# Antibody mutations against a Roseobacteraceae surface antigen domain-containing protein

Target sequence: MRAKILLSAALLALPLMGSGEAQARSLGKILYDSGLSQSDLSAMEKAGSQLVEPLGQTGDARRWSNPASRSKGAVTLGRIDGNCAELVHRVSTVKRPEPATFRTWRCRTADGGWRVSPGPE

Starting antibody Fv, with heavy (HC) and light (LC) chains each numbered sequentially: VH: EVQLVQSGAEVKKPGSSVKVSCKASGGSFRNSGISWVRQAPGQGLEWMGGYAAEVRAANYAQKFQGRVTITADESTSTAYMELSSLRSEDTAVYYCARPPPGGELWDVLGLVAFAYWGQGTLVTVSS VL: DIQMTQSPSSLSASVGDRVTITCRASQSISDYLNWYQQKPGKAPKLLIYDASSLQSGVPSRFSGSGSGTDFTLTISSLQPEDFATYYCQQNLGYPLTFGQGTKLEIK

A model of the two together, with the target as the first chain:
Amino acid sequence: MRAKILLSAALLALPLMGSGEAQARSLGKILYDSGLSQSDLSAMEKAGSQLVEPLGQTGDARRWSNPASRSKGAVTLGRIDGNCAELVHRVSTVKRPEPATFRTWRCRTADGGWRVSPGPE
Amino acid sequence: EVQLVQSGAEVKKPGSSVKVSCKASGGSFRNSGISWVRQAPGQGLEWMGGYAAEVRAANYAQKFQGRVTITADESTSTAYMELSSLRSEDTAVYYCARPPPGGELWDVLGLVAFAYWGQGTLVTVSS
Amino acid sequence: DIQMTQSPSSLSASVGDRVTITCRASQSISDYLNWYQQKPGKAPKLLIYDASSLQSGVPSRFSGSGSGTDFTLTISSLQPEDFATYYCQQNLGYPLTFGQGTKLEIK
Repeated sequence: MRAKILLSAALLALPLMGSGEAQARSLGKILYDSGLSQSDLSAMEKAGSQLVEPLGQTGDARRWSNPASRSKGAVTLGRIDGNCAELVHRVSTVKRPEPATFRTWRCRTADGGWRVSPGPE
Repeated sequence: EVQLVQSGAEVKKPGSSVKVSCKASGGSFRNSGISWVRQAPGQGLEWMGGYAAEVRAANYAQKFQGRVTITADESTSTAYMELSSLRSEDTAVYYCARPPPGGELWDVLGLVAFAYWGQGTLVTVSS
Repeated sequence: DIQMTQSPSSLSASVGDRVTITCRASQSISDYLNWYQQKPGKAPKLLIYDASSLQSGVPSRFSGSGSGTDFTLTISSLQPEDFATYYCQQNLGYPLTFGQGTKLEIK
């Protein structure tokens, strides 16, 4: 599923989400400036899911790489706040080898899954 | 160049605790995670945990969760590993290890290969 | 947790031989695989990182290959100082895990 890619675009297109809209626009700019491809975003999302499904401990981390683009990154489990978990990303691409850092949130849903979120309330 | 110097060998009784120090010199201590790896006599290497400076948190192997505490003092460039409730099977050489300095790309994650190792600290647990 | 399995557990070889040691991961680890050499009474020494990158100061007779789940350390012409125990280790994610080791002995 390309939900994380669609969520990035959808978050930019959902102006009624106040703080979530501002976070989504910030994330979109970071992803654009880094030169990440859609398959990079899939690898990144997969690595992030492995830290919350099941939920690990702060400091847990997982690397990813994409041979097609030669992009690479890592995701670290940061703050855990109620039903939400912060993921700290570092990514680099061939065109931008100096790593870009940004943060996303995943929050637990009623059915026990996790979804991208603007953060805890 | 990074050098890691560990505290000396210890003999401990079952049920007690041990705290091993690892002093780093050269390179940037705060930007690199120090990991702890042990090796029982005649056995392989076993990762115990490490300190992830980026999120200021220790990460522990599940086997040691609840018995191990990993801390760091950046003012003295010293990392510590404390293992409590010692048993005879905790007899091992304990190493500290870290990634190379200047790998700013990824060295703050502690997931970079261990280029530098301390000399090891033998901890013997016996009655 | 990602299990790392080395093969063989021990190996006898002569100076000048080509030696191959393998390491298998229980799941794909991309190229996040390192090789260490350890001599008795000494700390491990990093040889290869990221599957195939040679660490500074390591002789060129050492090489690594592989990606995904299957990895190989090769010593092209064994020297007397190469008799040691060799460990692979994944650093895709925590917990970091090592193979059980391969002891390389003089024949």

Every structure and binding outcome here comes from computation rather than experiment.

## The CDR3 loops

Is binding preserved, improved or reduced with tyrosine in place of HC Glu104, a CDR-H3 residue with no steady target contact?

Prediction: Greatly reduced. The variant cannot be placed on the target with confidence, so contacts do not explain the loss.

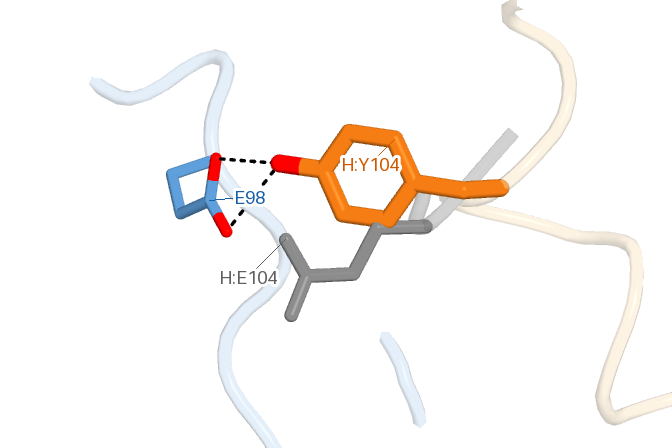
Tyrosine (orange) in place of HC Glu104 (gray), with target Glu98 (blue). These views use one predicted model apiece and draw its polar contacts as dashes; only those that persist from model to model count as bonds in the text.

If we swap in glutamate for LC Asn91, which only grazes target Arg63 from CDR-L3, does the binder hold on any differently?

Prediction: Yes, it holds on better, and the mutation is kept. Glu91 forms a salt bridge and a backbone hydrogen bond with Arg63. Pairing opposite charges probably explains the gain, though some HC packing also rearranges.

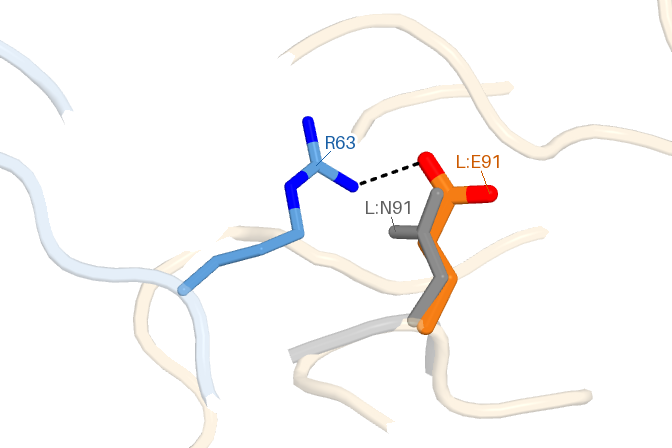
Glutamate in place of LC Asn91, with target Arg63.

Does proline in place of HC Val108, which rests against target Ala74, give stronger binding than the best design so far?

Prediction: No, binding appears weaker. Proline lies against target Arg90, while HC Glu54 loses its packing there. The rigid ring may constrain CDR-H3 at a cost that new LC contacts with target Trp64 and Ser65 do not repay.

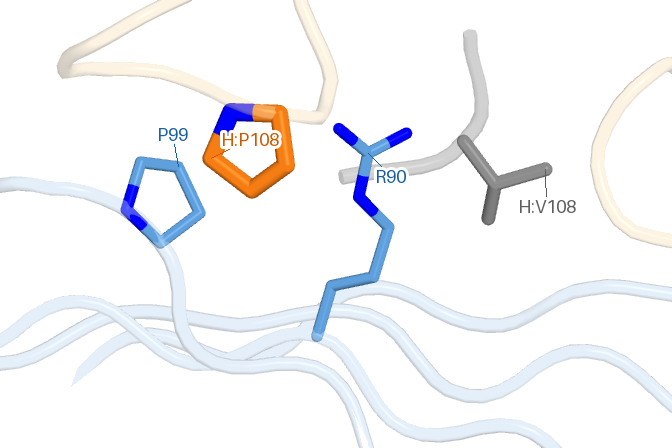
Proline in place of HC Val108, with target Arg90 and Pro99 and the old binder overlaid on the new pose.

## CDR-H2 and CDR-L3

HC Asn59 in CDR-H2 touches target Gly59 and hydrogen-bonds to Asp60 and the Thr58 backbone. What consequence does glutamine in its place have?

Prediction: Binding becomes much weaker. Glutamine still touches Gly59 but loses the hydrogen bonds. Its extra methylene probably carries the amide out of register with those partners.

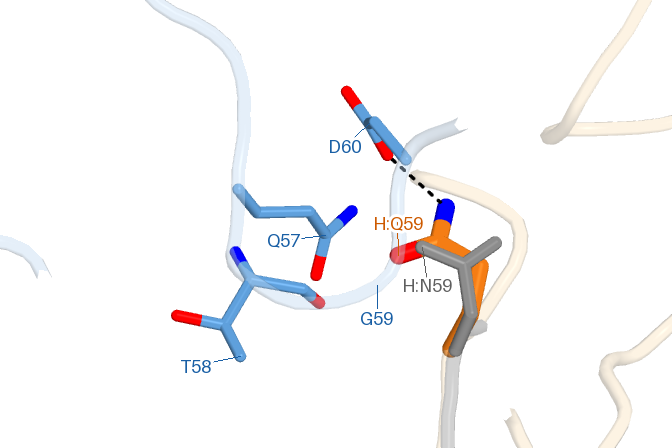
Glutamine in place of HC Asn59, with target Gln57, Thr58, Gly59 and Asp60.

LC Tyr94 lies against target Asp60 and makes backbone hydrogen bonds with Ala61 and Arg62. True or false: arginine in its place would favor binding?

Prediction: True, and it joins LC Glu91 in the best design so far. Arginine retains those contacts, packs against target Ala61 and hydrogen-bonds to the Gly59 backbone. Its reach and positive charge plausibly suit this strand, with acidic Asp60 nearby. HC Glu54 also gains a hydrogen bond to target Thr76.

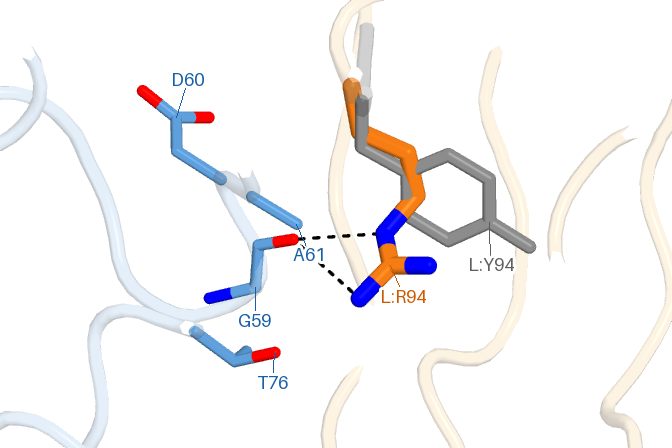
Arginine in place of LC Tyr94, with target Gly59, Asp60, Ala61 and Thr76.

Suppose we introduce leucine in place of HC Glu54, which touches and hydrogen-bonds to target Thr76. What happens to binding?

Prediction: It decreases sharply. Leucine meets target Val88, the binder shifts, and HC Asn59 loses its contacts with target Gly59 and Asp60. A hydrocarbon side chain cannot supply the bond to Thr76, which may help position CDR-H2.

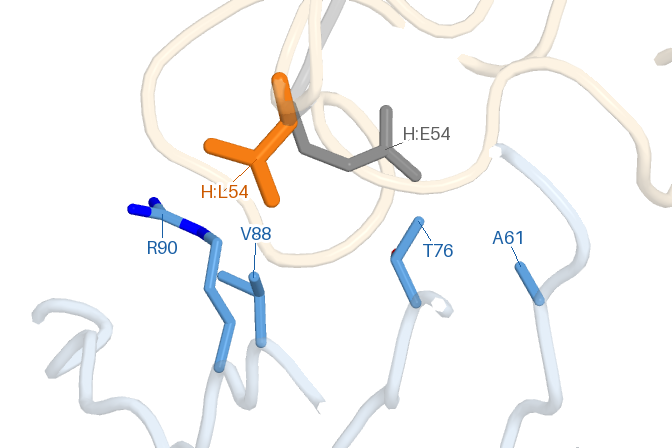
Leucine in place of HC Glu54, with target Ala61, Thr76, Val88 and Arg90.

## Hydrophobic and aromatic side chains across the loops

HC Leu111 in CDR-H3 has no lasting target contact in the best design so far. Is binding preserved, improved or reduced with lysine in its place?

Prediction: Preserved, so leucine stays. Lysine finds no steady partner either. The binder shifts, and gains such as a salt bridge from LC Asp31 to target Arg63 may offset lost CDR-H2 contacts.

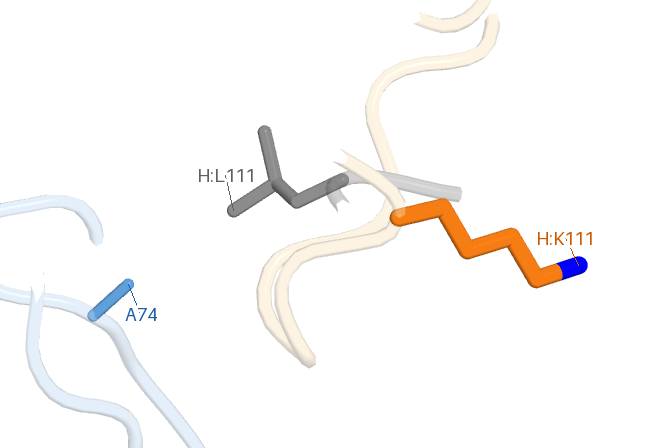
Lysine in place of HC Leu111, with target Ala74.

LC Tyr32 in CDR-L1 leans on target Arg63 and hydrogen-bonds to Ser65 and the Trp64 backbone. With aspartate in its place, does the binder hold on any differently?

Prediction: Not really, and tyrosine stays. Aspartate forms a salt bridge with Arg63, which may roughly make up for the tyrosine's lost contacts.

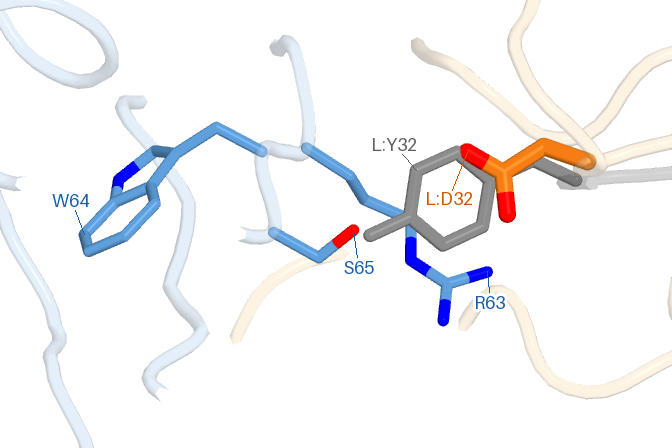
Aspartate in place of LC Tyr32, with target Arg63, Trp64 and Ser65.

HC Val55 in CDR-H2 nestles against target Thr58, Thr76, Gly78 and Val88. Does the variant with tyrosine in its place bind more strongly?

Prediction: No, it appears to bind far more weakly. Tyrosine touches the same residues, but HC Glu54 leaves target Thr76 for a salt bridge with Arg90, and LC Glu91 loses its backbone hydrogen bond with target Arg63. The ring may be too bulky to fit without disturbing other contacts.

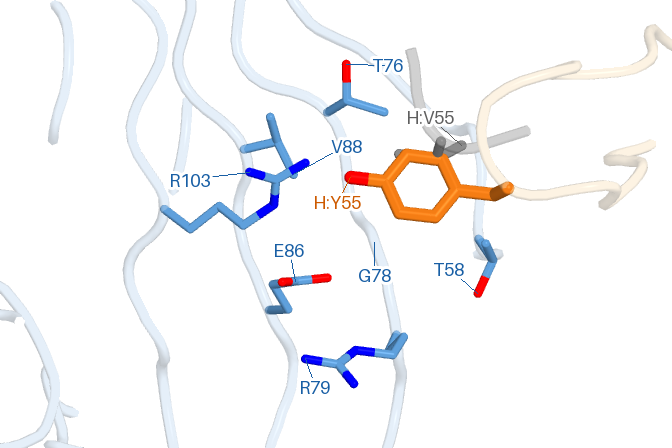
Tyrosine in place of HC Val55, with target residues including Thr58, Thr76, Gly78 and Val88.

What is the consequence of valine in place of HC Leu109, a CDR-H3 residue that just brushes target Arg63 and Lys72?

Prediction: Binding becomes much weaker. Valine settles against target Ala74 and the binder shifts, losing the bond from HC Glu54 to target Thr76 and the packing of LC Tyr32 against Arg63. The shorter, beta-branched side chain may change how the loop sits.

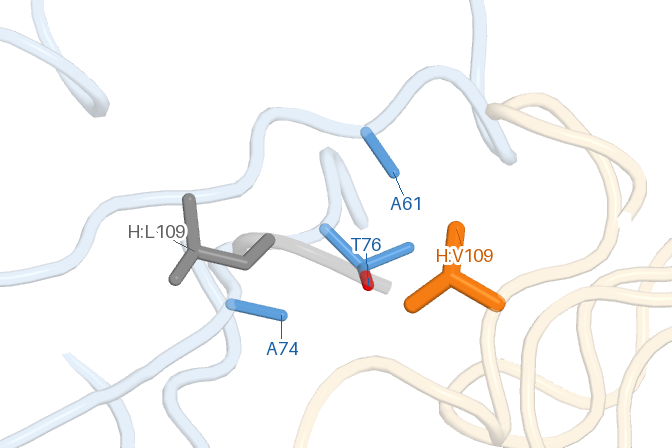
Valine in place of HC Leu109, with target Ala61, Ala74 and Thr76 and the old binder overlaid on the new pose.

## The LC loops and CDR-H3

LC Leu92 rests on target Arg62 and pairs backbone to backbone with Arg63. True or false: aspartate in its place would favor binding?

Prediction: False; binding would be about the same, so leucine stays. The packing against Arg62 goes but the backbone hydrogen bond survives, suggesting that the main chain matters more here.

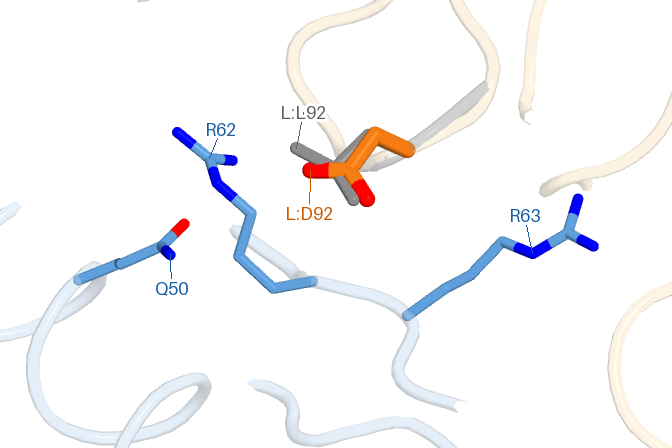
Aspartate in place of LC Leu92, with target Gln50, Arg62 and Arg63.

Suppose we put glycine in place of HC Leu105, which scarcely reaches target Arg90. What happens to binding?

Prediction: It increases, and the mutation is carried forward. Glycine makes no steady target contact, so contacts do not explain the gain. Shedding a little-used side chain may let CDR-H3 settle more comfortably.

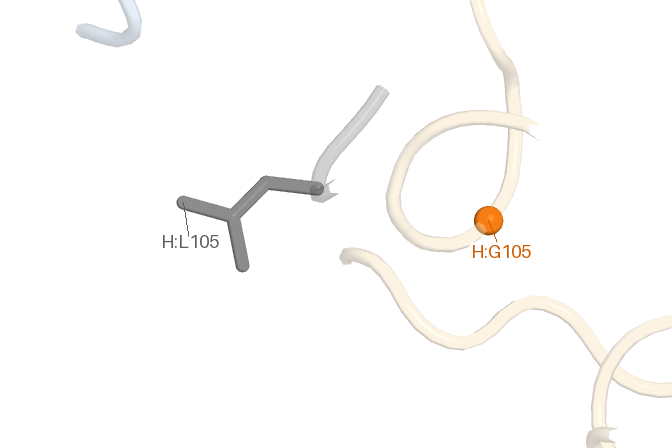
Glycine in place of HC Leu105, with the old binder overlaid on the new pose and no target residue close enough to show.

LC Tyr32 packs against target Arg63 in the best design so far. Does methionine in its place give stronger binding?

Prediction: No, it appears comparable, and tyrosine stays. Methionine lies against target Arg63 and Trp64. Together with the aspartate trial, this suggests that several ways of engaging Arg63 serve about equally here.

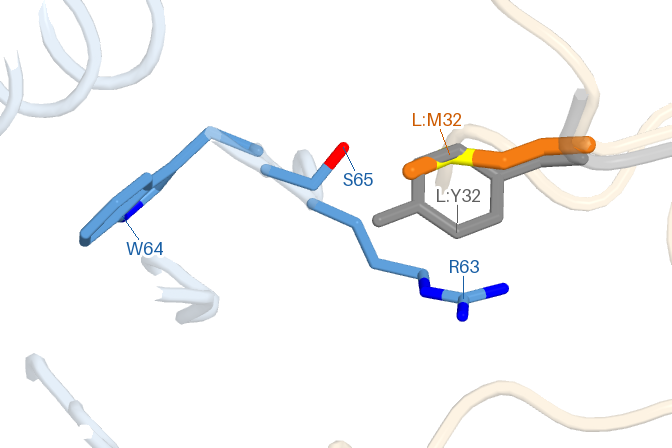
Methionine in place of LC Tyr32, with target Arg63, Trp64 and Ser65.

If we swap in glutamate for LC Pro95, which lightly touches target Asp60, does the binder hold on any differently?

Prediction: Yes, it loses much of its hold. No reliable bound arrangement emerges, so the cause is uncertain. Proline may brace CDR-L3, and glutamate could also be repelled by Asp60.

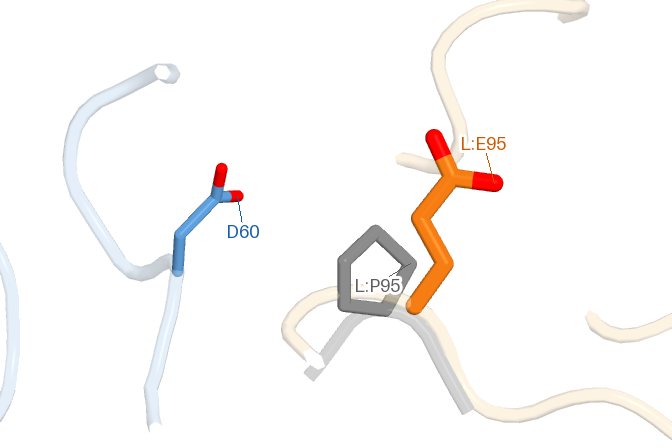
Glutamate in place of LC Pro95, overlaid on the earlier design's pose, with target Asp60.

## The interface as a whole

The best design overall carries LC Glu91, LC Arg94 and HC Gly105. Its interface is modelled with confidence, and its predicted binding is far better than that of the starting design.

Final sequence: VH: EVQLVQSGAEVKKPGSSVKVSCKASGGSFRNSGISWVRQAPGQGLEWMGGYAAEVRAANYAQKFQGRVTITADESTSTAYMELSSLRSEDTAVYYCARPPPGGEGWDVLGLVAFAYWGQGTLVTVSS VL: DIQMTQSPSSLSASVGDRVTITCRASQSISDYLNWYQQKPGKAPKLLIYDASSLQSGVPSRFSGSGSGTDFTLTISSLQPEDFATYYCQQELGRPLTFGQGTKLEIK

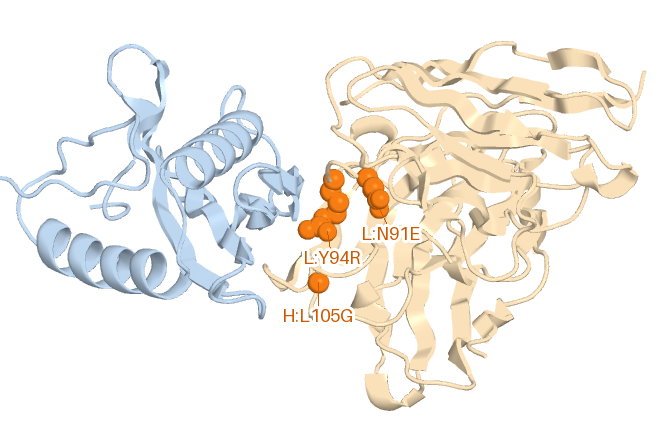
The final complex, with the target pale blue, the binder pale orange and the mutated side chains as orange spheres.

The predictions favor a binder that follows the target from Gln57 to Arg63 with well-placed polar groups: a short amide at HC 59, an acid at LC 91 facing Arg63, and arginine at LC 94 beside Gly59 and Asp60. The backbones of LC 92 and 94 pair with this strand, while the side chains at LC 32 and 92 tolerate the changes tried.

On the neighboring strands, they favor glutamate at HC 54 to bond with target Thr76, compact valines at HC 55 and 108, and leucine at HC 109. HC Trp106, never mutated, covers target Ala61 and Arg63, and glycine is preferred to leucine at HC 105.

They disfavor a longer amide at HC 59, leucine at HC 54, a bulky ring at HC 55, proline at HC 108 and valine at HC 109. They also argue for keeping HC Glu104 and LC Pro95: a residue with little target contact is not necessarily free to change.